# A nanobody against a DUF3786 domain-containing protein

Target, a DUF3786 domain-containing protein from Alphaproteobacteria: MIVGDCRVFAIESGITEAVENLSQLALGFFVIYVGGRAFGVRQPDASMLGCSFNAVEYRLQRRGTHVAPIPDDVPAAEVAAAYLDAFYRDTARTDYFGISRHQFVDALQSSGAIWAPDGDEAFDDGSHILQFDVDSRVRIIAFLNTGAPDDLPQTISEEWMGADLFYAIVSGWKTLFSMERTNRLKAITTRPPAV

Starting binder, a 120-residue nanobody (VHH): EVQLVESGGGLVQAGGSLRLSCAASGFTFDILLAYWYRQAPGKEREWVAAITYGGNTLYADSVKGRFTISRDNSKNTVYLQMNSLKPEDTAVYYCNVLVALSRGEAGEYWGQGTQVTVSS

The two are predicted to dock like this:
Amino acid sequence: MIVGDCRVFAIESGITEAVENLSQLALGFFVIYVGGRAFGVRQPDASMLGCSFNAVEYRLQRRGTHVAPIPDDVPAAEVAAAYLDAFYRDTARTDYFGISRHQFVDALQSSGAIWAPDGDEAFDDGSHILQFDVDSRVRIIAFLNTGAPDDLPQTISEEWMGADLFYAIVSGWKTLFSMERTNRLKAITTRPPAV
Amino acid sequence: EVQLVESGGGLVQAGGSLRLSCAASGFTFDILLAYWYRQAPGKEREWVAAITYGGNTLYADSVKGRFTISRDNSKNTVYLQMNSLKPEDTAVYYCNVLVALSRGEAGEYWGQGTQVTVSS
Repeated sequence: MIVGDCRVFAIESGITEAVENLSQLALGFFVIYVGGRAFGVRQPDASMLGCSFNAVEYRLQRRGTHVAPIPDDVPAAEVAAAYLDAFYRDTARTDYFGISRHQFVDALQSSGAIWAPDGDEAFDDGSHILQFDVDSRVRIIAFLNTGAPDDLPQTISEEWMGADLFYAIVSGWKTLFSMERTNRLKAITTRPPAV
Repeated sequence: EVQLVESGGGLVQAGGSLRLSCAASGFTFDILLAYWYRQAPGKEREWVAAITYGGNTLYADSVKGRFTISRDNSKNTVYLQMNSLKPEDTAVYYCNVLVALSRGEAGEYWGQGTQVTVSS
């Protein structure tokens, strides 16, 4: 199931097995397309989709608030490098677009700009996705943490799109996923008991 | 201004077929998502089928194998082919679409509904 345009922005999911546990929801995969590139583990048993669904709900509920003190004209590669440096590397860097490392980390965490990998097994391929609200648009920056800084530019995808269209795609995915899961749960509960 | 025109409903005998159409106009881009819902008298509205921009389809169990959702992007039209109709398929059928109005704008629209009556 794919919602959106994979060449710009889309969410793809697949349910292998729906479960009644409300914290898990289903076994399957959840992948985000940015600029024609897929981010996430696309395997039938990649993760339980409860975290993916909760991240989508959180993002929708906080629409317009994913704002961080990063100038709009900072290239995506510099944002990605600063993020990986601040969260994963112990370097001597002290300035992050005019603020301290601590302020930069706090701003990204408190704004909810970090969509992935925020503890989500769906992104165990090293995928990182930042989504910012910028007036009537969103900025999406996706990249991989390969452990090799020279490889980072090769992994980056960036899109700017209207906020209404972005959030409509995200909300549309939530609706379709909920329908698919409910349908698969009904099929399980209407199955005759084993003889 | 976005407009939805539903057609193809009517009275049909059990075992018969109908094809519903939902034609959308008044926008620059495409239908991102389309749904068919139905509501029988005295019941809650229920989802029947969905189709994505890329043509991925999903069906309610009660209609799977009998109903087919499809789309013609050149006409911005969504179809519901209903085969092997049963009296329990009697309902008002609603088209619901999520539309890209422009590169940055989207909207959700509902049709007025079309009656399908299946006689035994």

The site combined a helical face of the target, running from Asp164 to Asn183, with its nearby N-terminus. At the start, the nanobody's CDR3 lay near the beginning of that helical stretch, CDR1 covered the middle, and CDR2 reached both the far end and the N-terminus. Residues are numbered sequentially along each chain, without an antibody numbering scheme.

All structures and binding outcomes here were computed from models of the complex, and none was measured. Each round made one or two replacements in the reference, the best binder up to that point.

## CDR2 at the N-terminus and the helix end

In round 1, predicted binding after the replacement of glycine 54 to alanine was stronger. Glycine had made no steady contact, whereas alanine rested against the target's Ile2, probably burying a little more hydrophobic surface. Elsewhere, the binder's Glu105 no longer sat near the like charge of the target's Asp164. Ala54 entered the reference.

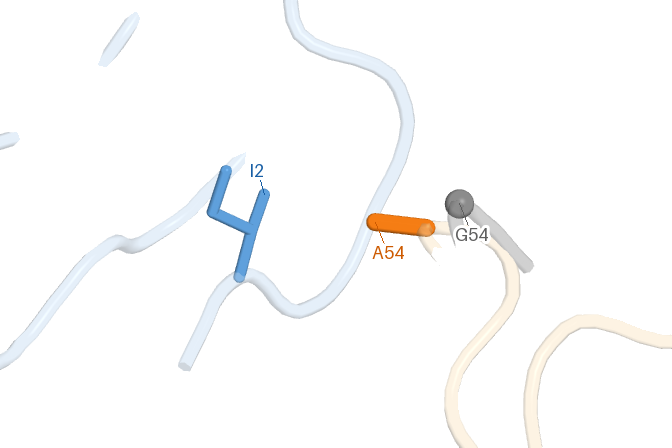
Glycine 54 to alanine beside the target's Ile2, with the old side chain gray, the new one orange and target residues blue, as in all close-ups. Each close-up shows one of several predicted models, with close polar atoms joined by dashes; only those that persist from model to model count as bonds in the text.

When round 2 changed tyrosine 59 to tryptophan, predicted affinity fell. Both residues hydrogen-bonded to the target's Asn183 through their backbone, but the binder's Leu58 lost its packing on the target's Met179. The larger ring may have disturbed its neighbor. Tyr59 stayed.

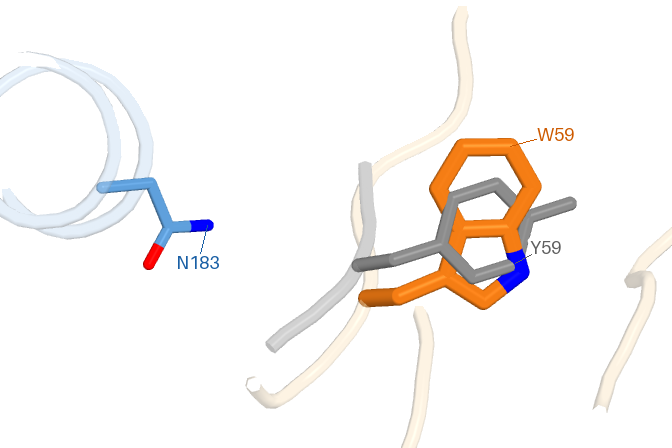
Tyrosine 59 to tryptophan, with the target's Asn183.

Changing tyrosine 53 to leucine in round 3 raised predicted affinity. Tyrosine had only grazed the target's Gly4, and leucine brushed Gly4 and Asp5. The smaller side chain may have suited this loop better, though such light contacts did not really explain the gain. Leu53 was carried forward.

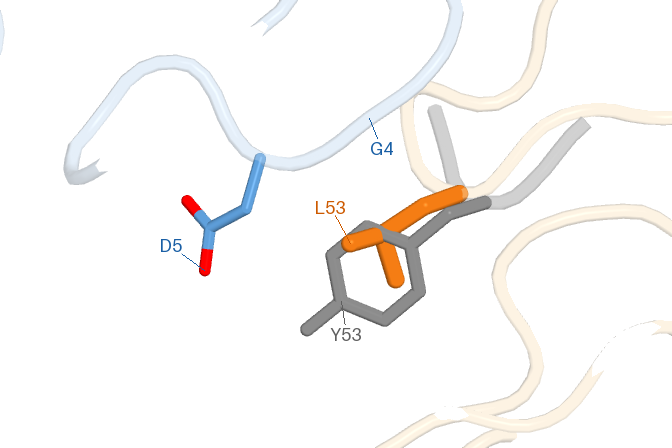
Tyrosine 53 to leucine, with the target's Gly4 and Asp5.

In round 4, modelled binding after alanine 54 to leucine was weaker. Leucine lay against the target's Ile2 as alanine had, without finding another partner. Taken with round 1, this suggested room for a methyl group but a poor fit for a longer, branched chain. Ala54 remained.

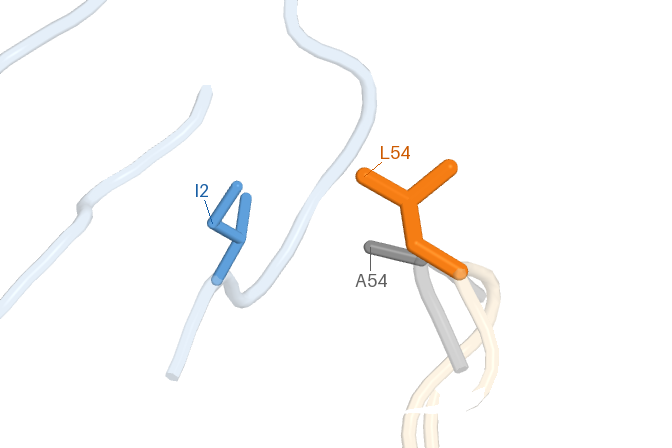
Alanine 54 to leucine, with the target's Ile2.

## CDR1 on the helical face

When round 5 changed leucine 32 to isoleucine, predicted affinity held about level. Leucine had lightly touched the target's Leu165 and Ile169, and isoleucine lightly touched Gly4 and Ile169. Such loose contact probably left little to choose between the isomers. The reference kept Leu32.

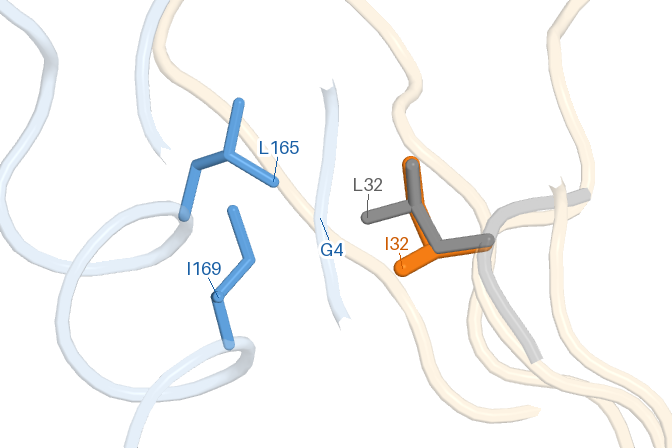
Leucine 32 to isoleucine, with the target's Gly4, Leu165 and Ile169.

Round 6 changed tyrosine 35 to glycine, which lowered predicted affinity sharply. The ring had lain across the target's Leu176 and Met179, while glycine made no lasting contact. Removing it probably left a gap over these hydrophobic side chains, and glycine may also have loosened the binder's own strand. Tyr35 was retained.

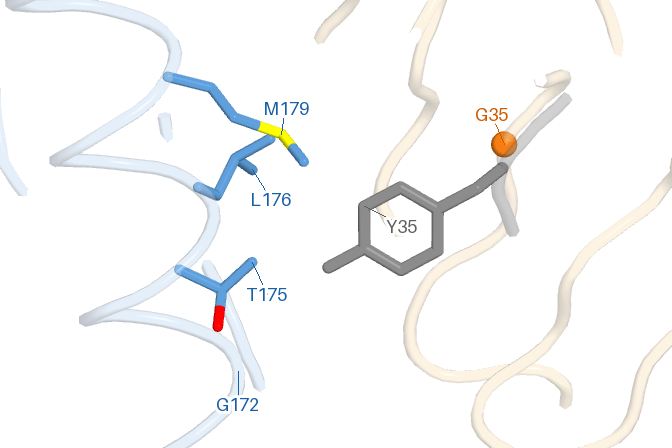
Tyrosine 35 to glycine, with the target's Gly172, Thr175, Leu176 and Met179.

## CDR3 and the edges of the site

In round 7, predicted binding after glycine 104 to aspartate together with alanine 106 to valine was stronger. Gly104 had merely skimmed target residues Gly162 to Leu165. Aspartate formed a salt bridge with the target's Arg137, pressed against Gly162 and hydrogen-bonded to its backbone. Ala106 had covered only the target's Leu165, whereas valine also reached Asp164 and Ala168.

Both the charge pairing and the wider packing could have helped, and the round did not separate them. Although the binder's Trp47 lost contact with the target's Asn183, both replacements joined the reference.

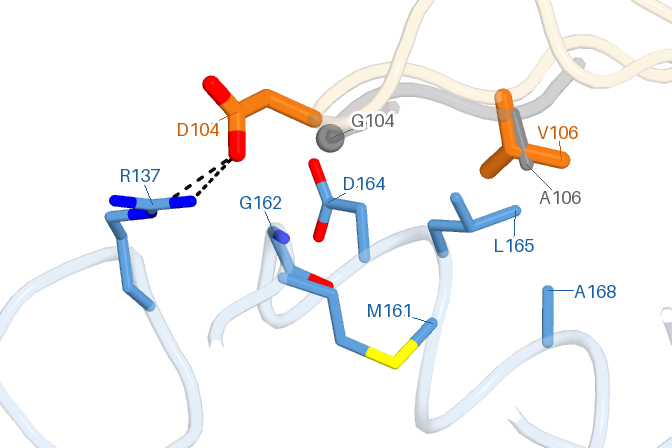
Glycine 104 to aspartate and alanine 106 to valine, with the target's Arg137, Gly162, Asp164, Leu165 and Ala168.

When round 8 combined aspartate 30 to arginine with leucine 53 to isoleucine, predicted affinity fell steeply. Asp30 had sat near the target's Asp5, a like charge, but arginine found no stable partner. Leu53, by now packed against that same Asp5, gave way to an isoleucine that only grazed Gly4. Lost packing or a poorly placed arginine might have been responsible. Neither replacement was kept.

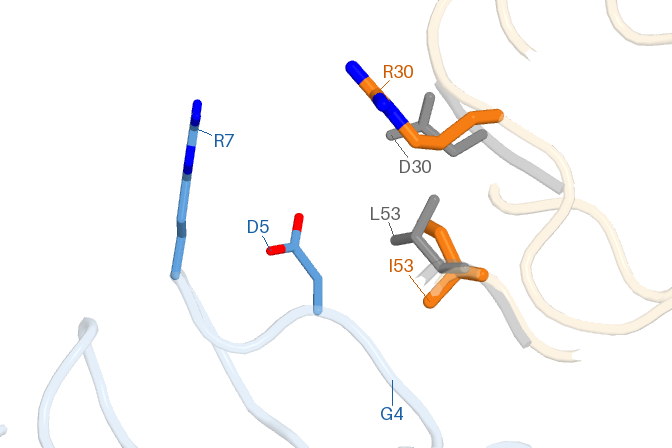
Aspartate 30 to arginine and leucine 53 to isoleucine, with the target's Gly4, Asp5 and Arg7.

Round 9 paired leucine 58 to glutamine with aspartate 104 to tryptophan, which left predicted affinity essentially unchanged. Leu58 had packed on the target's Met179 and Glu180. Glutamine gave up Met179, stayed against Glu180 and hydrogen-bonded to the backbone of Leu176 and Glu180. Tryptophan exchanged the salt bridge and Gly162 contacts of Asp104 for packing on the target's Arg137, Trp160 and Met161. Each exchange may have been even, or one may have offset the other. The reference stood.

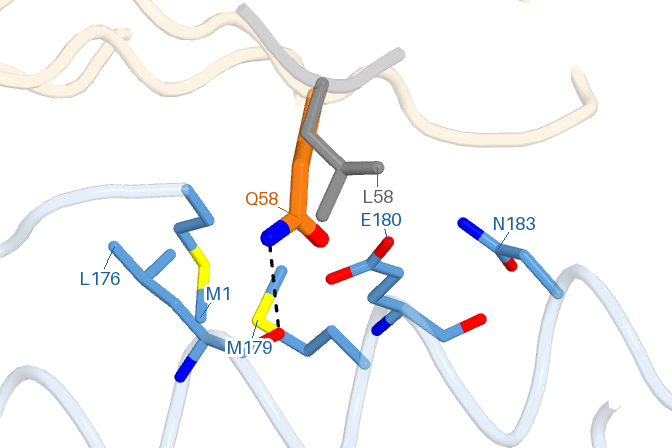
Leucine 58 to glutamine, with the target's Leu176, Met179 and Glu180.

## Hydrogen bonds from CDR2

In round 10, computed binding after asparagine 56 to serine was about the same. Both side chains rested on the target's Met1 and hydrogen-bonded to the backbone of Ile2, so either small polar residue seemed able to fill the role. The binder's Leu33 lost contact with the target's Gly172 at no evident net cost. Asn56 stayed.

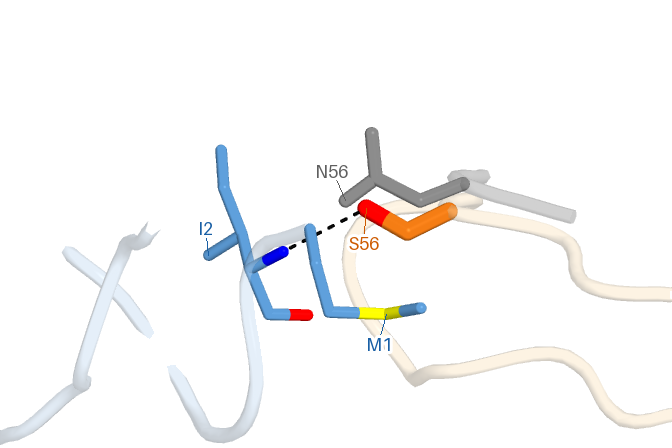
Asparagine 56 to serine, with the target's Met1 and Ile2.

When round 11 changed tyrosine 59 to aspartate, predicted affinity held roughly steady. The bond to the target's Asn183 persisted, since it came from the binder's main chain. The aromatic ring thus appeared dispensable, and the loss with tryptophan more likely reflected added bulk. Tyr59 remained in the reference.

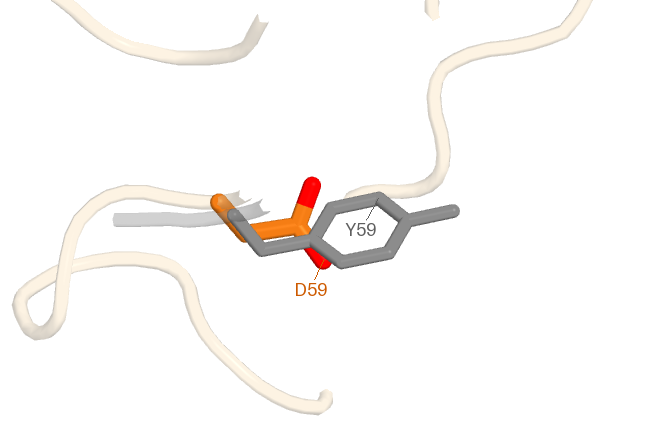
Tyrosine 59 to aspartate, with no target residue near enough to be drawn.

## Side chains along the helical face and N-terminus

Round 12 combined leucine 33 to aspartate with leucine 58 to serine, which greatly lowered predicted affinity. Leu33 had nestled against the target's Val3, Gly172 and Leu176, and Leu58 against Met179 and Glu180. The variant could not be placed reliably, so its contacts were unknown. Burying a carboxylate on that nonpolar patch would probably have been costly, but the shorter serine could also have contributed. Both leucines stayed.

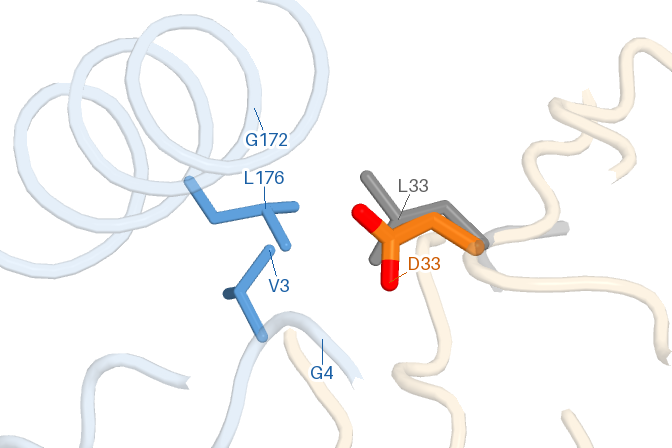
Leucine 33 to aspartate, with the target's Val3, Gly172 and Leu176.

In round 13, predicted binding after leucine 98 to lysine and valine 106 to alanine was much weaker. Lysine traded packing on the target's Ala168 for a hydrogen bond to Ser171. Alanine kept the target's Leu165 but no longer reached Asp164 or Ala168. The binder also lost the Asp104 salt bridge and the packing of Leu53 on the target's Asp5. Thinner hydrophobic cover on the helix may have shifted the wider interface, though neither replacement was isolated. Both were dropped.

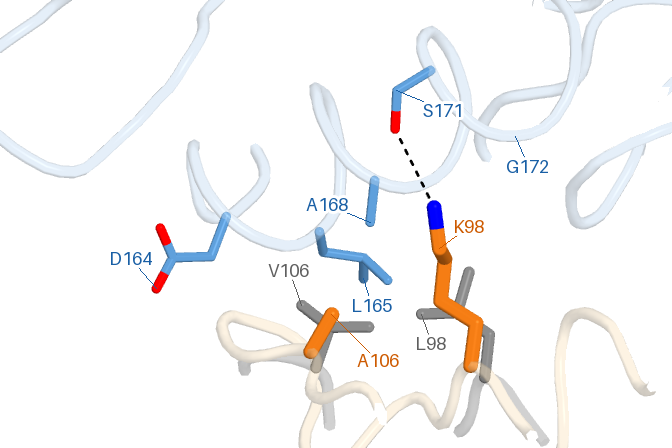
Leucine 98 to lysine and valine 106 to alanine, with the target's Asp164, Leu165, Ala168 and Ser171.

When round 14 changed both tyrosine 35 and leucine 98 to phenylalanine, predicted affinity fell. Phe35 preserved the tyrosine's contact with the target's Leu176, but Phe98 lost the leucine's hold on Ala168 and made no steady contact. This pointed toward a poor fit at position 98, without excluding a role for the missing tyrosine hydroxyl. The reference was unchanged.

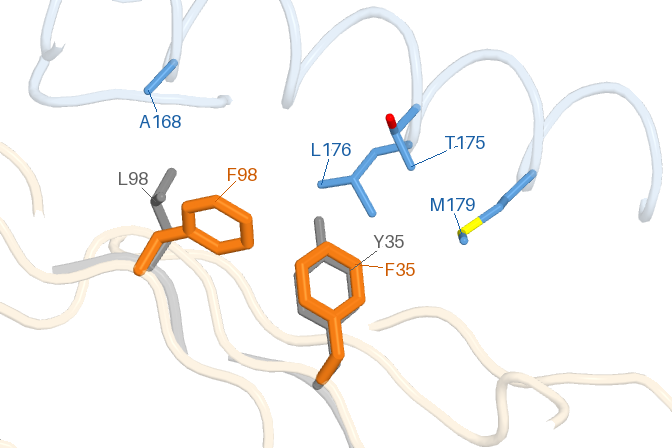
Tyrosine 35 and leucine 98 to phenylalanine, with the target's Ala168, Thr175, Leu176 and Met179.

Round 15 joined alanine 50 to leucine with serine 102 to alanine, which lowered predicted affinity by a wide margin. Ala50 had just reached the target's Leu176, and leucine packed on both Leu176 and Met179. Position 102 brushed the target's Leu165 before and after. Meanwhile the binder's Leu33 and Leu98 lost their contacts with the target's Gly172 and Ala168, respectively. The added bulk may have propped the binder away from the helix, although the serine's loss could also have mattered. Neither replacement was adopted.

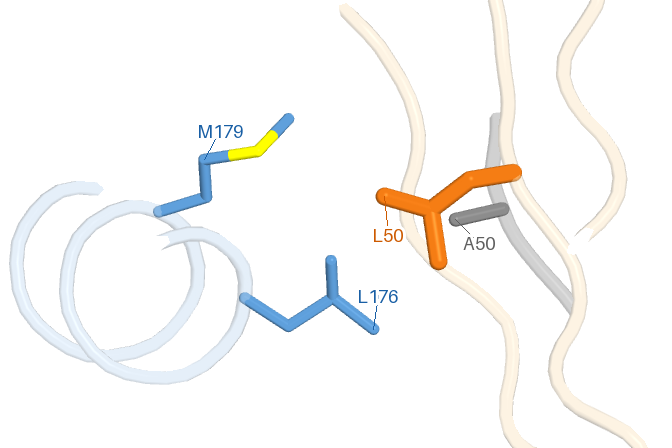
Alanine 50 to leucine, with the target's Leu176 and Met179.

In round 16, modelled binding after alanine 100 to isoleucine was about the same. A glancing contact with the target's Leu165 became full packing, but the binder's Leu98 came away from the target's Ala168. The gain and loss may have cancelled. Ala100 stayed.

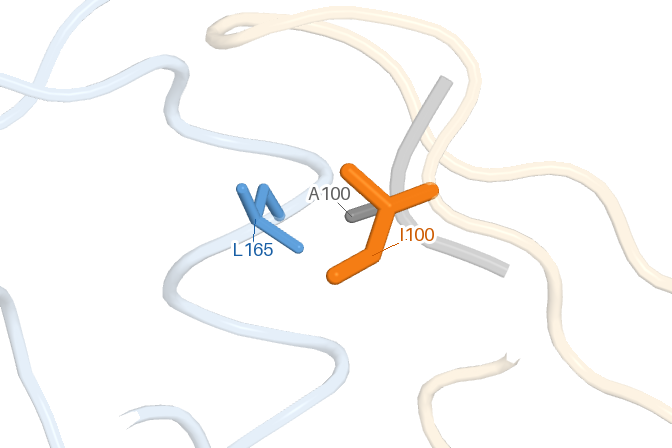
Alanine 100 to isoleucine, with the target's Leu165.

When round 17 changed threonine 52 to tryptophan, predicted affinity dropped sharply. Threonine had both packed on the target's Ile2 and hydrogen-bonded to its backbone. With tryptophan, no trustworthy binding arrangement emerged. The indole was probably too large for this spot, and it lacked threonine's hydroxyl. Thr52 was retained.

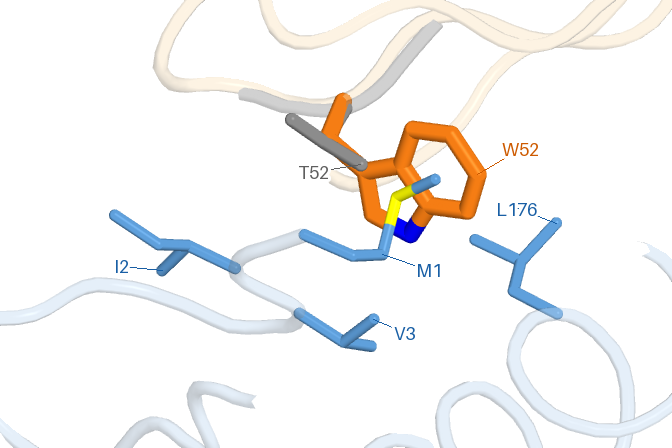
Threonine 52 to tryptophan, laid onto the earlier design's pose, with the target's Met1, Ile2, Val3 and Leu176.

Round 18 changed both leucine 32 and leucine 58 to valine, which lowered predicted affinity. Leu32 had settled against the target's Ile169 in this reference, whereas valine only skimmed Ile169 and Gly4. Val58 kept the target's Met179 but lost Glu180. Both side chains seemed to fall short, and their separate effects were unknown. Both leucines remained.

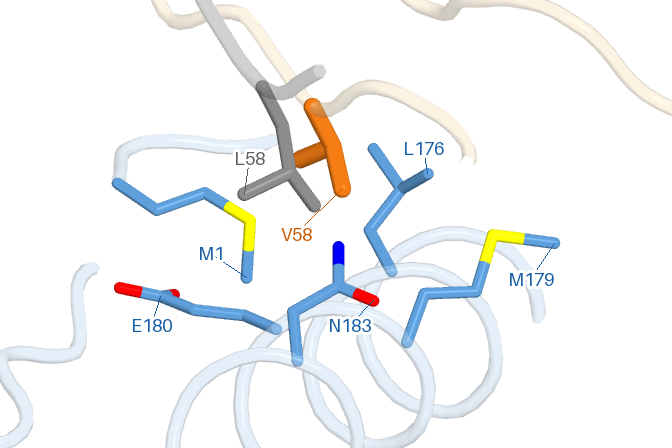
Leucine 58 to valine, with the target's Leu176, Met179 and Glu180.

## The whole interface

The best design overall was the reference established in round 7: EVQLVESGGGLVQAGGSLRLSCAASGFTFDILLAYWYRQAPGKEREWVAAITLAGNTLYADSVKGRFTISRDNSKNTVYLQMNSLKPEDTAVYYCNVLVALSRDEVGEYWGQGTQVTVSS

It carried tyrosine 53 to leucine, glycine 54 to alanine, glycine 104 to aspartate and alanine 106 to valine. Its predicted binding was far stronger than that of the starting nanobody, and its interface was modelled with confidence.

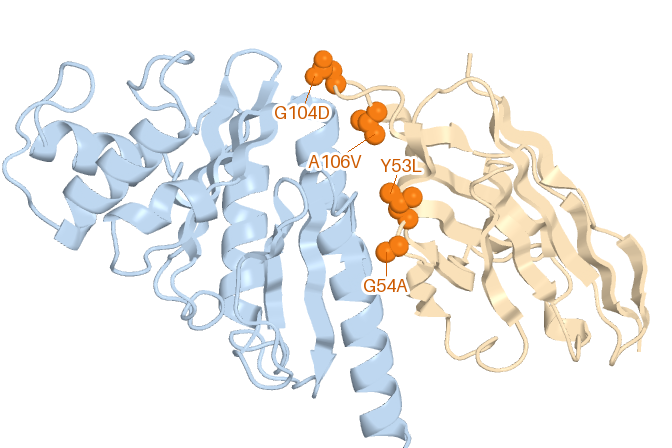
The final complex, with the target pale blue, the binder pale orange and side chains that differ from the start as orange spheres.

Along the target's helical face, the predictions favored well-fitted hydrophobic side chains. The binder's Tyr35 over Leu176 had the most direct support. Paired replacements also argued for leucine at binder positions 33, 58 and 98 and valine at 106, together covering the target from Asp164 to Glu180. Leucine or isoleucine served at position 32.

At the target's N-terminus, the predictions favored compact residues: threonine at binder position 52 and asparagine or serine at 56 to bond with the Ile2 backbone, alanine at 54 to pack on Ile2, and leucine at 53 beside Asp5. At the target's strands, the binder's Asp104 paired with Arg137 and its Arg103 with Glu159, and both bonded to the Gly162 backbone. Tryptophan was also tolerated at 104 alongside Gln58.

The predictions disfavored stripping the ring from binder position 35 and placing tryptophan at 52 or 59 or leucine at 54. Less certainly, because they came in pairs, they disfavored charge at 33 or 98, phenylalanine at 98, added bulk at 50, shortening the leucines at 32 and 58, and Arg30 combined with Ile53. A new contact was most promising when it left the existing packing on the helix in place.